# Fitting a minibinder to the helix and loop of a DUF2384 domain

How do you grip a surface where oily and charged side chains sit side by side? This site on a DUF2384 domain-containing protein from Actinomycetota runs from a short helix into a proline-bearing loop, and both mix aromatic rings with polar groups. A binder has to cover the rings without stranding those groups away from water.

The target sequence: MATLLEHLYEGGVVDTADLARVSETNPRSVARWRSKESKPRREAEDRLLELRAVVDLTRTVMSDDAARFWMRSPNPDLGYDKPLDLVAAGQYQRVVDLLLALAEGVTA

The starting design, an 86-residue minibinder: MTREERRRQLEREIARLERRLRKLYAEALRLIAQYVDAVEKAAKSSNPARYNRRADELENAISGVERKQQPVVARKRAAERELAAL

The predicted pose of the binder on its target:
């Protein structure tokens, strides 16, 4: 768990408030997970793993600075939902599909 | 107003809002690209203060575009819900 959180903080794409929102908790709980004072429930951990998949893929397509803004921008290919909001709503696969299309279709 | 007239009215409104959202998104992308460029120049410059100030200005501008997008998205979604209920 601590390694997962350390990885998610890398590059500055998401912050503690984002992690709390995606895992449906508050920033204090995230801090306790980070310090190993507690562990997230299975559902929270699953949400963080989904977020990691999205963040990792975003960082392969664009710079960390661009990714930070992209995750928070209403996106026309996502019905003007923000990518981060879709991940928080459990719809991360839509974001992954878009990112894979961007990675594959850039040359086409 | 007839049901069909209301439908056409909502469709025109949705199209107008979509055009505005496309323009705002394009503006956001331009600002993000300029932000990335400013940050890269700051990292390579012997005098980064100018580039850091530019990056701060661009971050504020990006936030401004996002604030404009929020109500337009909300209005478009409301119009779409009304259209679906006809």
């Amino acid at each position: 768990m601590a390694t997962l959180l350390e990885h998610l903080y890398e590059g500055g794409v998401v912050d503690t408030a984002d992690l709390a929102r995606v895992s449906e908790t508050n920033p204090r709980s995230v801090a306790r997970w980070r310090s190993k004072e507690s562990k997230p429930r299975r559902e929270a951990e699953d949400r963080l793993l989904e977020l990691r998949a999205v963040v990792d893929l975003t960082r392969t397509v664009m710079s960390d600075d661009a990714a930070r803004f992209w995750m928070r921008s209403p996106n026309p290919d996502l019905g003007y939902d923000k990518p981060l909001d879709l991940v928080a709503a459990g719809q991360y696969q839509r974001v992954v599909d878009l990112l894979l299309a961007l990675a594959e279709g850039v040359t086409a | 107003m007839t049901r069909e007239e209301r439908r056409r009215q909502l469709e025109r409104e949705i199209a107008r809002l979509e055009r505005r959202l496309r323009k705002l998104y394009a503006e956001a992308l331009r600002l993000i690209a300029q932000y990335v460029d400013a940050v890269e120049k700051a990292a390579k410059s012997s005098n980064p203060a100018r580039y850091n100030r530019r990056a701060d200005e661009l971050e504020n501008a990006i936030s401004g575009v996002e604030r404009k997008q929020q109500p337009v998205v909300a209005r478009k979604r409301a119009a779409e819900r009304e259209l679906a209920a006809l």

The binder presents two helices to the site. All structures and outcomes here come from computational prediction, and real binding may differ.

## 1. Tyr25Phe/Val36Ile

Tyr25Phe/Val36Ile likely disfavors complex formation by a wide margin. Both swaps are in the binder's first helix, where Tyr25 lies against the target's Asn75 and Pro76, hydrogen bonding to Asn75, and Val36 rests on the target's Ala66. One swap removes a hydroxyl and the other adds a carbon. The variant has no reliable modelled placement, so the cause stays open.

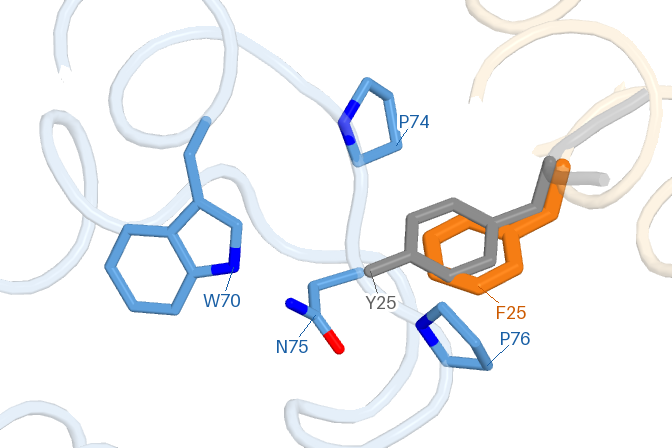
Tyr25Phe near the target's Trp70, Pro74, Asn75 and Pro76, with the old side chain gray, the new one orange and target residues blue. The close-ups each come from a single predicted structure, whose polar contacts are dashed; the text goes by what most predictions agree on, which may be fewer bonds.

## 2. Gln70Trp/Lys76Arg

The sequence containing Gln70Trp/Lys76Arg is predicted to bind more loosely. In the second helix, Gln70 only grazes the target's Lys82, and tryptophan finds no lasting partner. Arg76, unlike the starting lysine, reaches the target's Gly79 backbone and Tyr80. However, the binder's Glu18 and Arg77 lose their hydrogen bonds to Tyr80 and Gly79, respectively, so the new contacts may merely displace old ones.

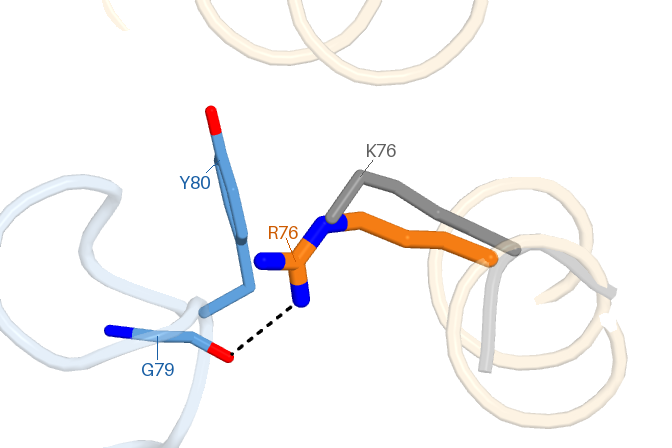
Lys76Arg beside the target's Gly79 and Tyr80.

## 3. Val36Ala/Val39Ile

Val36Ala/Val39Ile seems to hurt predicted binding badly. Shrinking Val36 gives up its packing on the target's Ala66, leaving a faint touch on Ser63. Ile39, like the valine it replaces, just brushes the target's Asp65. Lost nonpolar contact is a plausible cause, though the swaps are not separated.

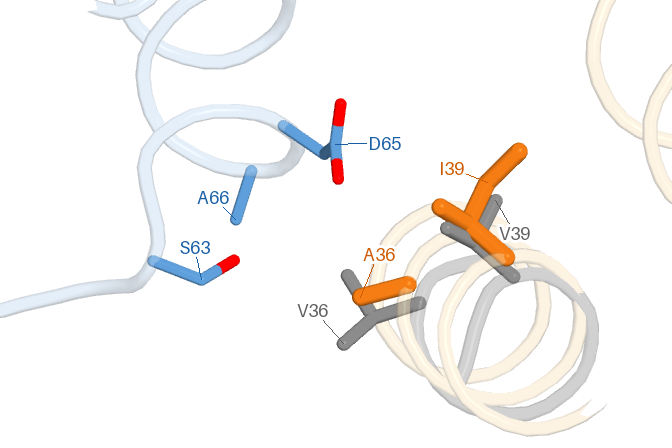
Val36Ala/Val39Ile facing the target's Ser63, Asp65 and Ala66.

## 4. Tyr25Lys/Val36Gly

If Tyr25Lys/Val36Gly is applied, binding is expected to drop sharply, and no dependable pose emerges. Lysine replaces the ring on the target's Asn75 and Pro76 with a flexible, charged chain. Glycine leaves no side chain to cover Ala66 and tends to destabilize helices. Either could be costly.

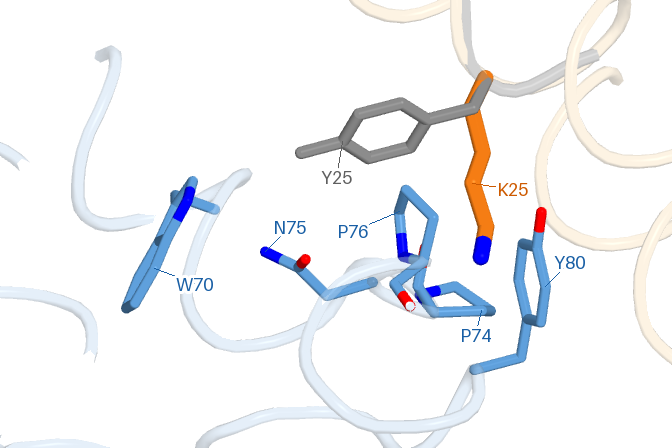
Tyr25Lys laid onto the earlier design's pose, near the target's Trp70, Pro74, Asn75, Pro76 and Tyr80.

## 5. Glu18Asp/Leu21Tyr

With Glu18Asp/Leu21Tyr, the modelled association should weaken greatly. Both first-helix positions originally pack on the target's Tyr80. Asp18 keeps the hydrogen bond to it, while Tyr21 spreads across Pro74, Pro76 and Tyr80 and bonds to the Pro74 backbone. The binder's Arg22 and Tyr25 gain contacts too.

Farther along, though, the binder's Tyr35 and Glu59 lose their polar links to the target's Arg68, and Val36 leaves Ala66. The bulkier ring may tip the binder toward the loop at the expense of the target's helix.

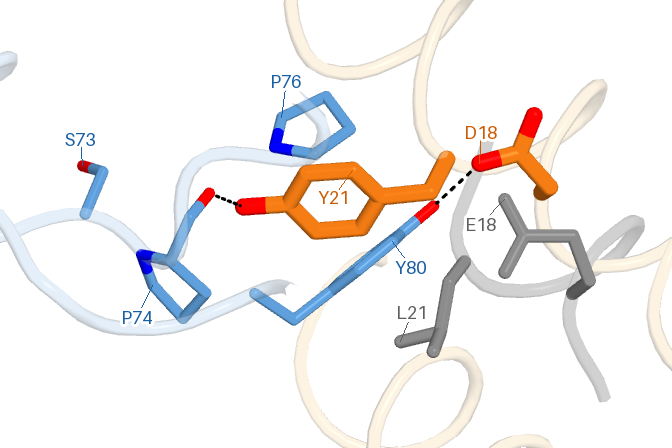
Glu18Asp/Leu21Tyr beside the target's Ser73, Pro74, Pro76 and Tyr80.

## 6. Glu66Asp/Arg77His

Glu66Asp/Arg77His is a predicted improvement on the starting design. The binder's Glu66, in the second helix, only skims the target, whereas the shorter Asp66 forms a salt bridge with the target's Lys82. His77 trades arginine's links to the target's Gly79 backbone and Asp81 for a hydrogen bond to Asp81.

The binder's Val73 and Lys76 gain packing on the target's Pro74 and Tyr80, respectively, although Glu18 loses its hydrogen bond. Shorter side chains may let this helix settle against the loop. Both swaps carry forward in the best design so far.

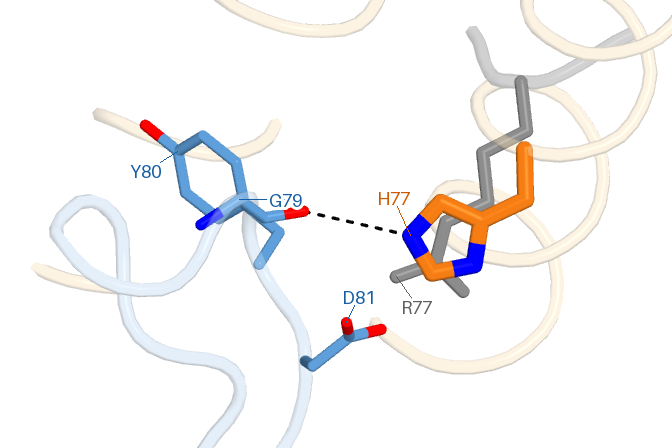
Arg77His beside the target's Gly79, Tyr80 and Asp81.

## 7. Leu21Ile/Glu59Trp

Leu21Ile/Glu59Trp likely works strongly against complex formation, leaving no trustworthy pose. Glu59, in the second helix, pairs with the target's Arg68 and packs on its Phe69, and tryptophan cannot supply that negative charge. Isoleucine also branches closer to the backbone than Leu21, which could spoil the fit on the target's Tyr80.

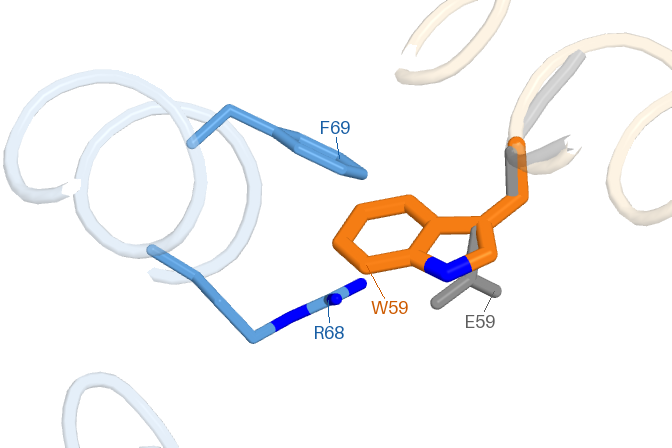
Glu59Trp laid onto the earlier design's pose, beside the target's Arg68 and Phe69.

## 8. Tyr35Val/Ile62Ala

The sequence containing Tyr35Val/Ile62Ala is computed to bind far more loosely. These positions, one on each binder helix, both still touch the target's Phe69, but with smaller side chains. Valine also gives up tyrosine's packing on the target's Asp65 and its hydrogen bond to Arg68. Merely reaching the phenylalanine is apparently not enough.

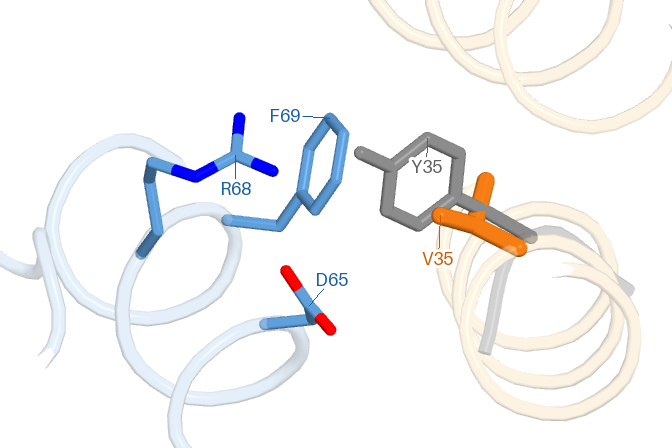
Tyr35Val facing the target's Asp65, Arg68 and Phe69.

## 9. Glu18Met/Val36Thr

Glu18Met/Val36Thr seems very damaging to predicted binding, and the variant cannot be placed with confidence. Glu18 only grazes the target's Tyr80 at this stage, and methionine removes its charge. Threonine keeps valine's shape but puts a hydroxyl where Val36 meets the target's Ala66. That may be a poor match for a methyl group, although either swap could be responsible.

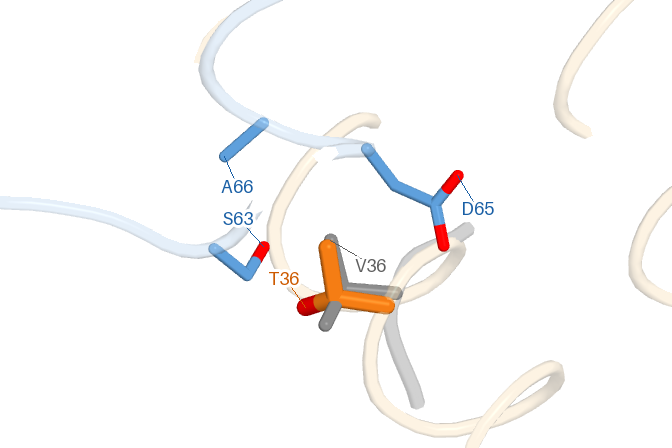
Val36Thr near the target's Ser63, Asp65 and Ala66.

## 10. Ala28Val/Lys76Phe

If Ala28Val/Lys76Phe is applied, predicted binding goes up. Ala28, in the first helix, has no lasting target contact, and valine just reaches the target's Ser73. Phe76 gives up the hydrogen bond that lysine now makes to the target's Gly79 backbone but keeps the packing on Tyr80. An aromatic neighbor may suit that ring better than a flexible cation, though the credit belongs to the pair. Both swaps are kept.

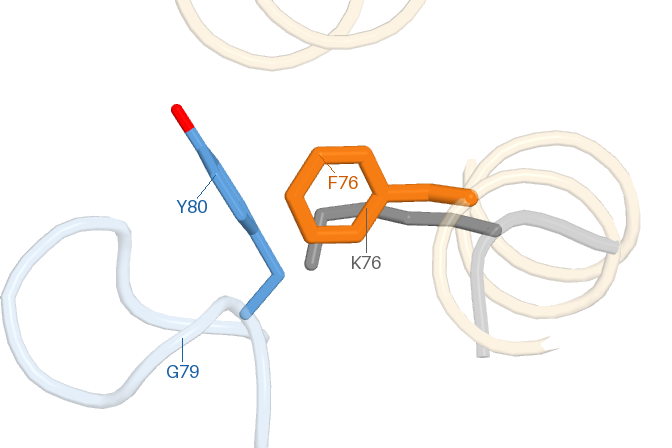
Lys76Phe beside the target's Gly79 and Tyr80.

## 11. Tyr25Trp

With Tyr25Trp, the modelled association should stay about the same. Tyrosine packs along the target's Pro74, Asn75 and Pro76 and hydrogen bonds to Asn75. Tryptophan loses that bond but extends the packing to Ser73. The bond thus looks dispensable when a broader ring takes over. Tyr25 stays.

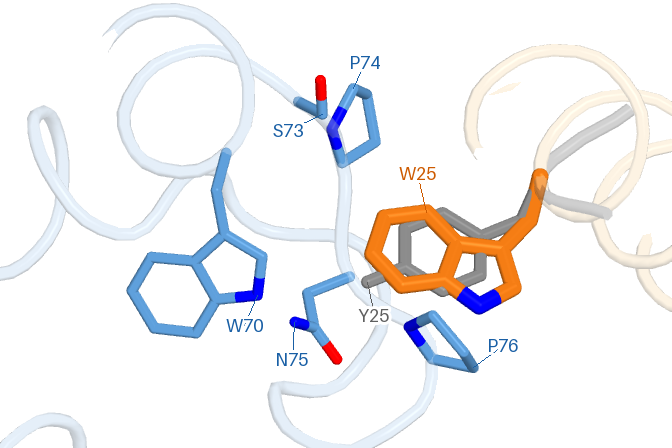
Tyr25Trp among the target's Trp70, Ser73, Pro74, Asn75 and Pro76.

## 12. His77Asn

His77Asn is a predicted step back from the best design so far. Histidine hydrogen bonds to the target's Asp81, while asparagine only brushes Gly79. Asparagine is polar too, but may be too short to engage the loop from here.

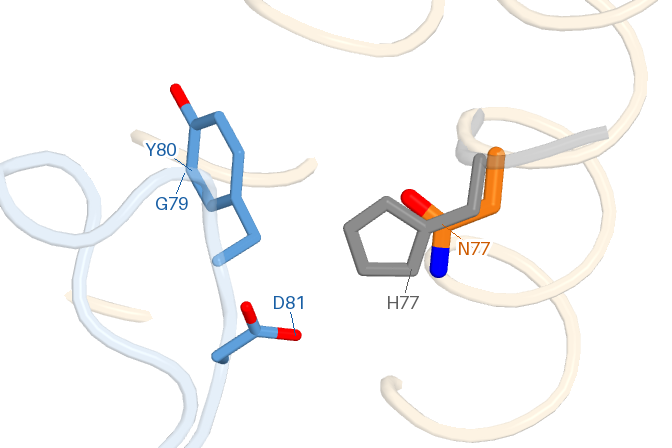
His77Asn near the target's Gly79, Tyr80 and Asp81.

## 13. Val28Phe/Gln69Phe

Val28Phe/Gln69Phe likely disfavors the complex heavily. The ring at binder position 28 packs on the target's Phe69 and Ser73, where valine hardly reaches. The ring at binder position 69 meets the target's Pro74, as glutamine does. These contacts do not explain the decline, though crowding is possible.

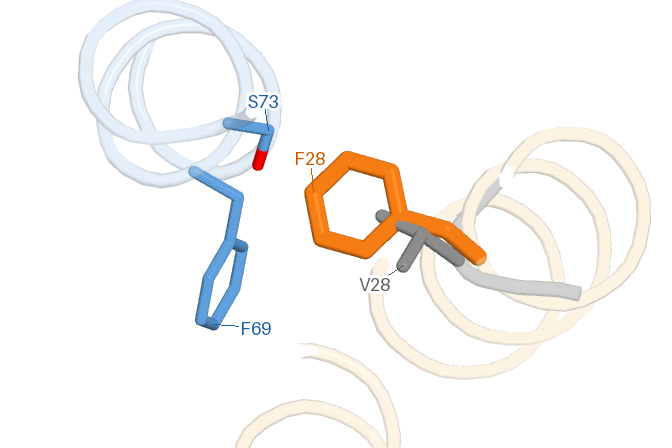
Val28Phe against the target's Phe69 and Ser73.

## 14. Tyr35Gln/Val36Ile

The sequence containing Tyr35Gln/Val36Ile is expected to bind much more loosely and has no convincing pose. Glutamine can hydrogen bond, but lacks the ring that Tyr35 lays over the target's Asp65 and Phe69. Isoleucine adds bulk against the target's Ala66. As in the first variant, its own effect cannot be separated.

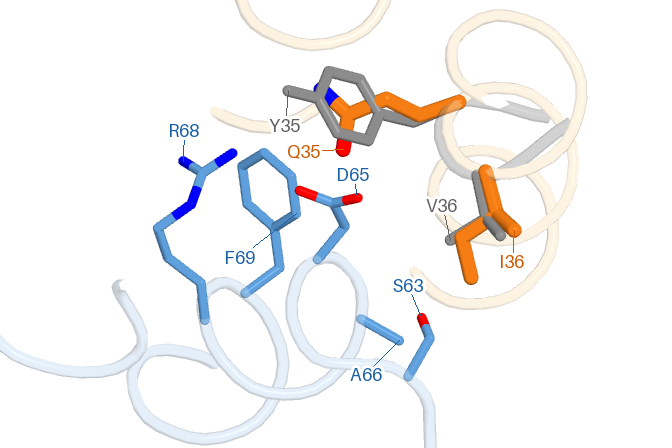
Tyr35Gln/Val36Ile laid onto the earlier design's pose, facing the target's Ser63, Asp65, Ala66, Arg68 and Phe69.

## 15. Glu18Asp

Glu18Asp on its own seems to help predicted binding. In the best design so far, Glu18 again packs on and hydrogen bonds to the target's Tyr80. Aspartate keeps a hydrogen bond and adds one involving the backbone, perhaps because the shorter side chain allows a closer approach. The binder's Val73 gains packing on Tyr80, while His77 lets go of Asp81.

The swap is kept. It also points to Leu21Tyr as the likelier problem in variant 5, although the surrounding design has changed since.

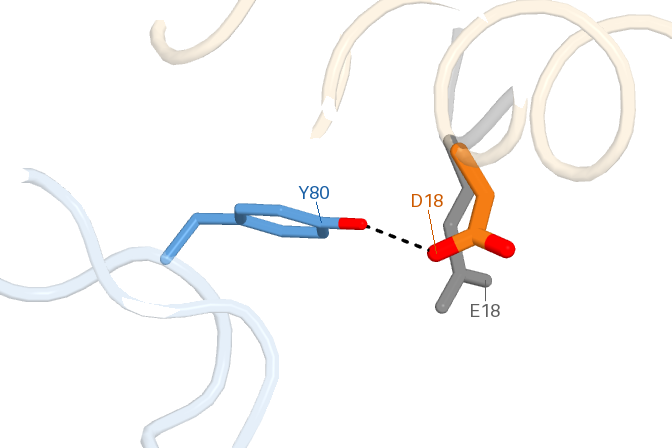
Glu18Asp beside the target's Tyr80.

## 16. Arg22Lys

If Arg22Lys is applied, predicted binding stays roughly flat. Arginine, in the first helix, lightly touches the target's Pro76 and Tyr80, while lysine packs on Pro76. Both are long and positive, and this peripheral position appears to accept either. Arg22 remains.

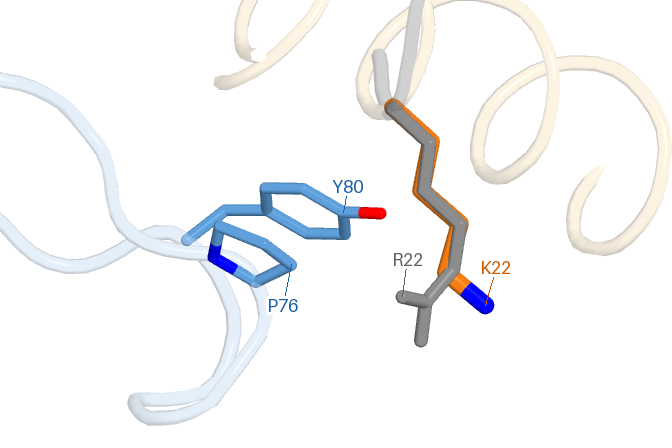
Arg22Lys near the target's Pro76 and Tyr80.

## 17. Leu21Val/Tyr25Phe

With Leu21Val/Tyr25Phe, the modelled association should weaken substantially. Val21 still touches the target's Tyr80, and Phe25 still lines Pro74, Asn75 and Pro76, but the hydrogen bond to Asn75 is gone. The binder's Asp18 also loses its backbone hydrogen bond with Tyr80, and His77 loses one it now makes to the Gly79 backbone. Unlike tryptophan, phenylalanine offers no extra surface in exchange for the hydroxyl, and the shorter valine may further unsettle the fit.

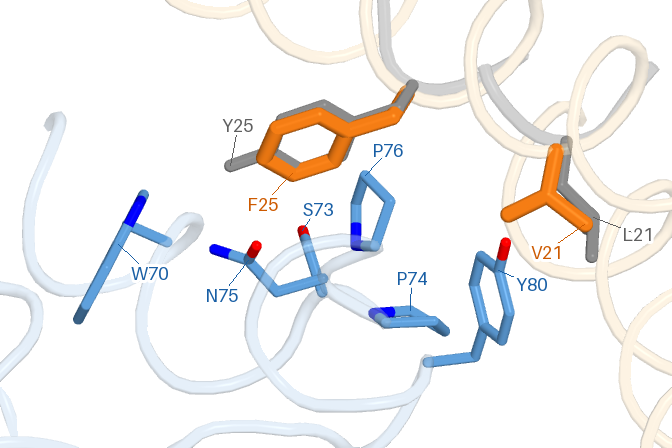
Leu21Val/Tyr25Phe among the target's Trp70, Ser73, Pro74, Asn75, Pro76 and Tyr80.

## What this target wants from a binder

The best design overall is variant 15, which carries Glu18Asp/Ala28Val/Glu66Asp/Lys76Phe/Arg77His. It has a confidently modelled interface and is predicted to bind far better than the start.

Its sequence: MTREERRRQLEREIARLDRRLRKLYAEVLRLIAQYVDAVEKAAKSSNPARYNRRADELENAISGVDRKQQPVVARFHAAERELAAL

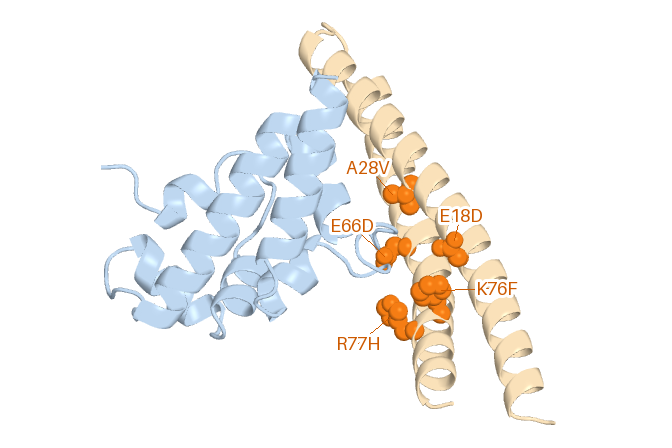
The final complex, with the target pale blue, the binder pale orange and the side chains that differ from the start as orange spheres.

On the target's helix, the predictions favor substantial nonpolar cover for Phe69 and Ala66, supplied by the binder's Ile32, Tyr35, Val36 and Ile62, with Tyr35 and Glu59 answering the target's Arg68. Every variant that changes Val36 fares much worse, though each carries a second swap.

Along the target's loop, they favor tyrosine or tryptophan at binder position 25, with the binder's Gln69 and Val73 against Pro74. The target's Tyr80 is best served by the binder's Leu21, Val73 and Phe76, plus a short acid at position 18. Aspartate at binder position 66 pairs with the target's Lys82, and histidine at 77 reaches the loop better than asparagine.

The predictions argue against shrinking the side chains around the target's Phe69, removing the acid opposite Arg68, or replacing the binder's Leu21, though this evidence also comes from paired swaps. They also discourage adding large rings just to gain contact. The favored designs refine their fit on the loop while keeping hold of the helix.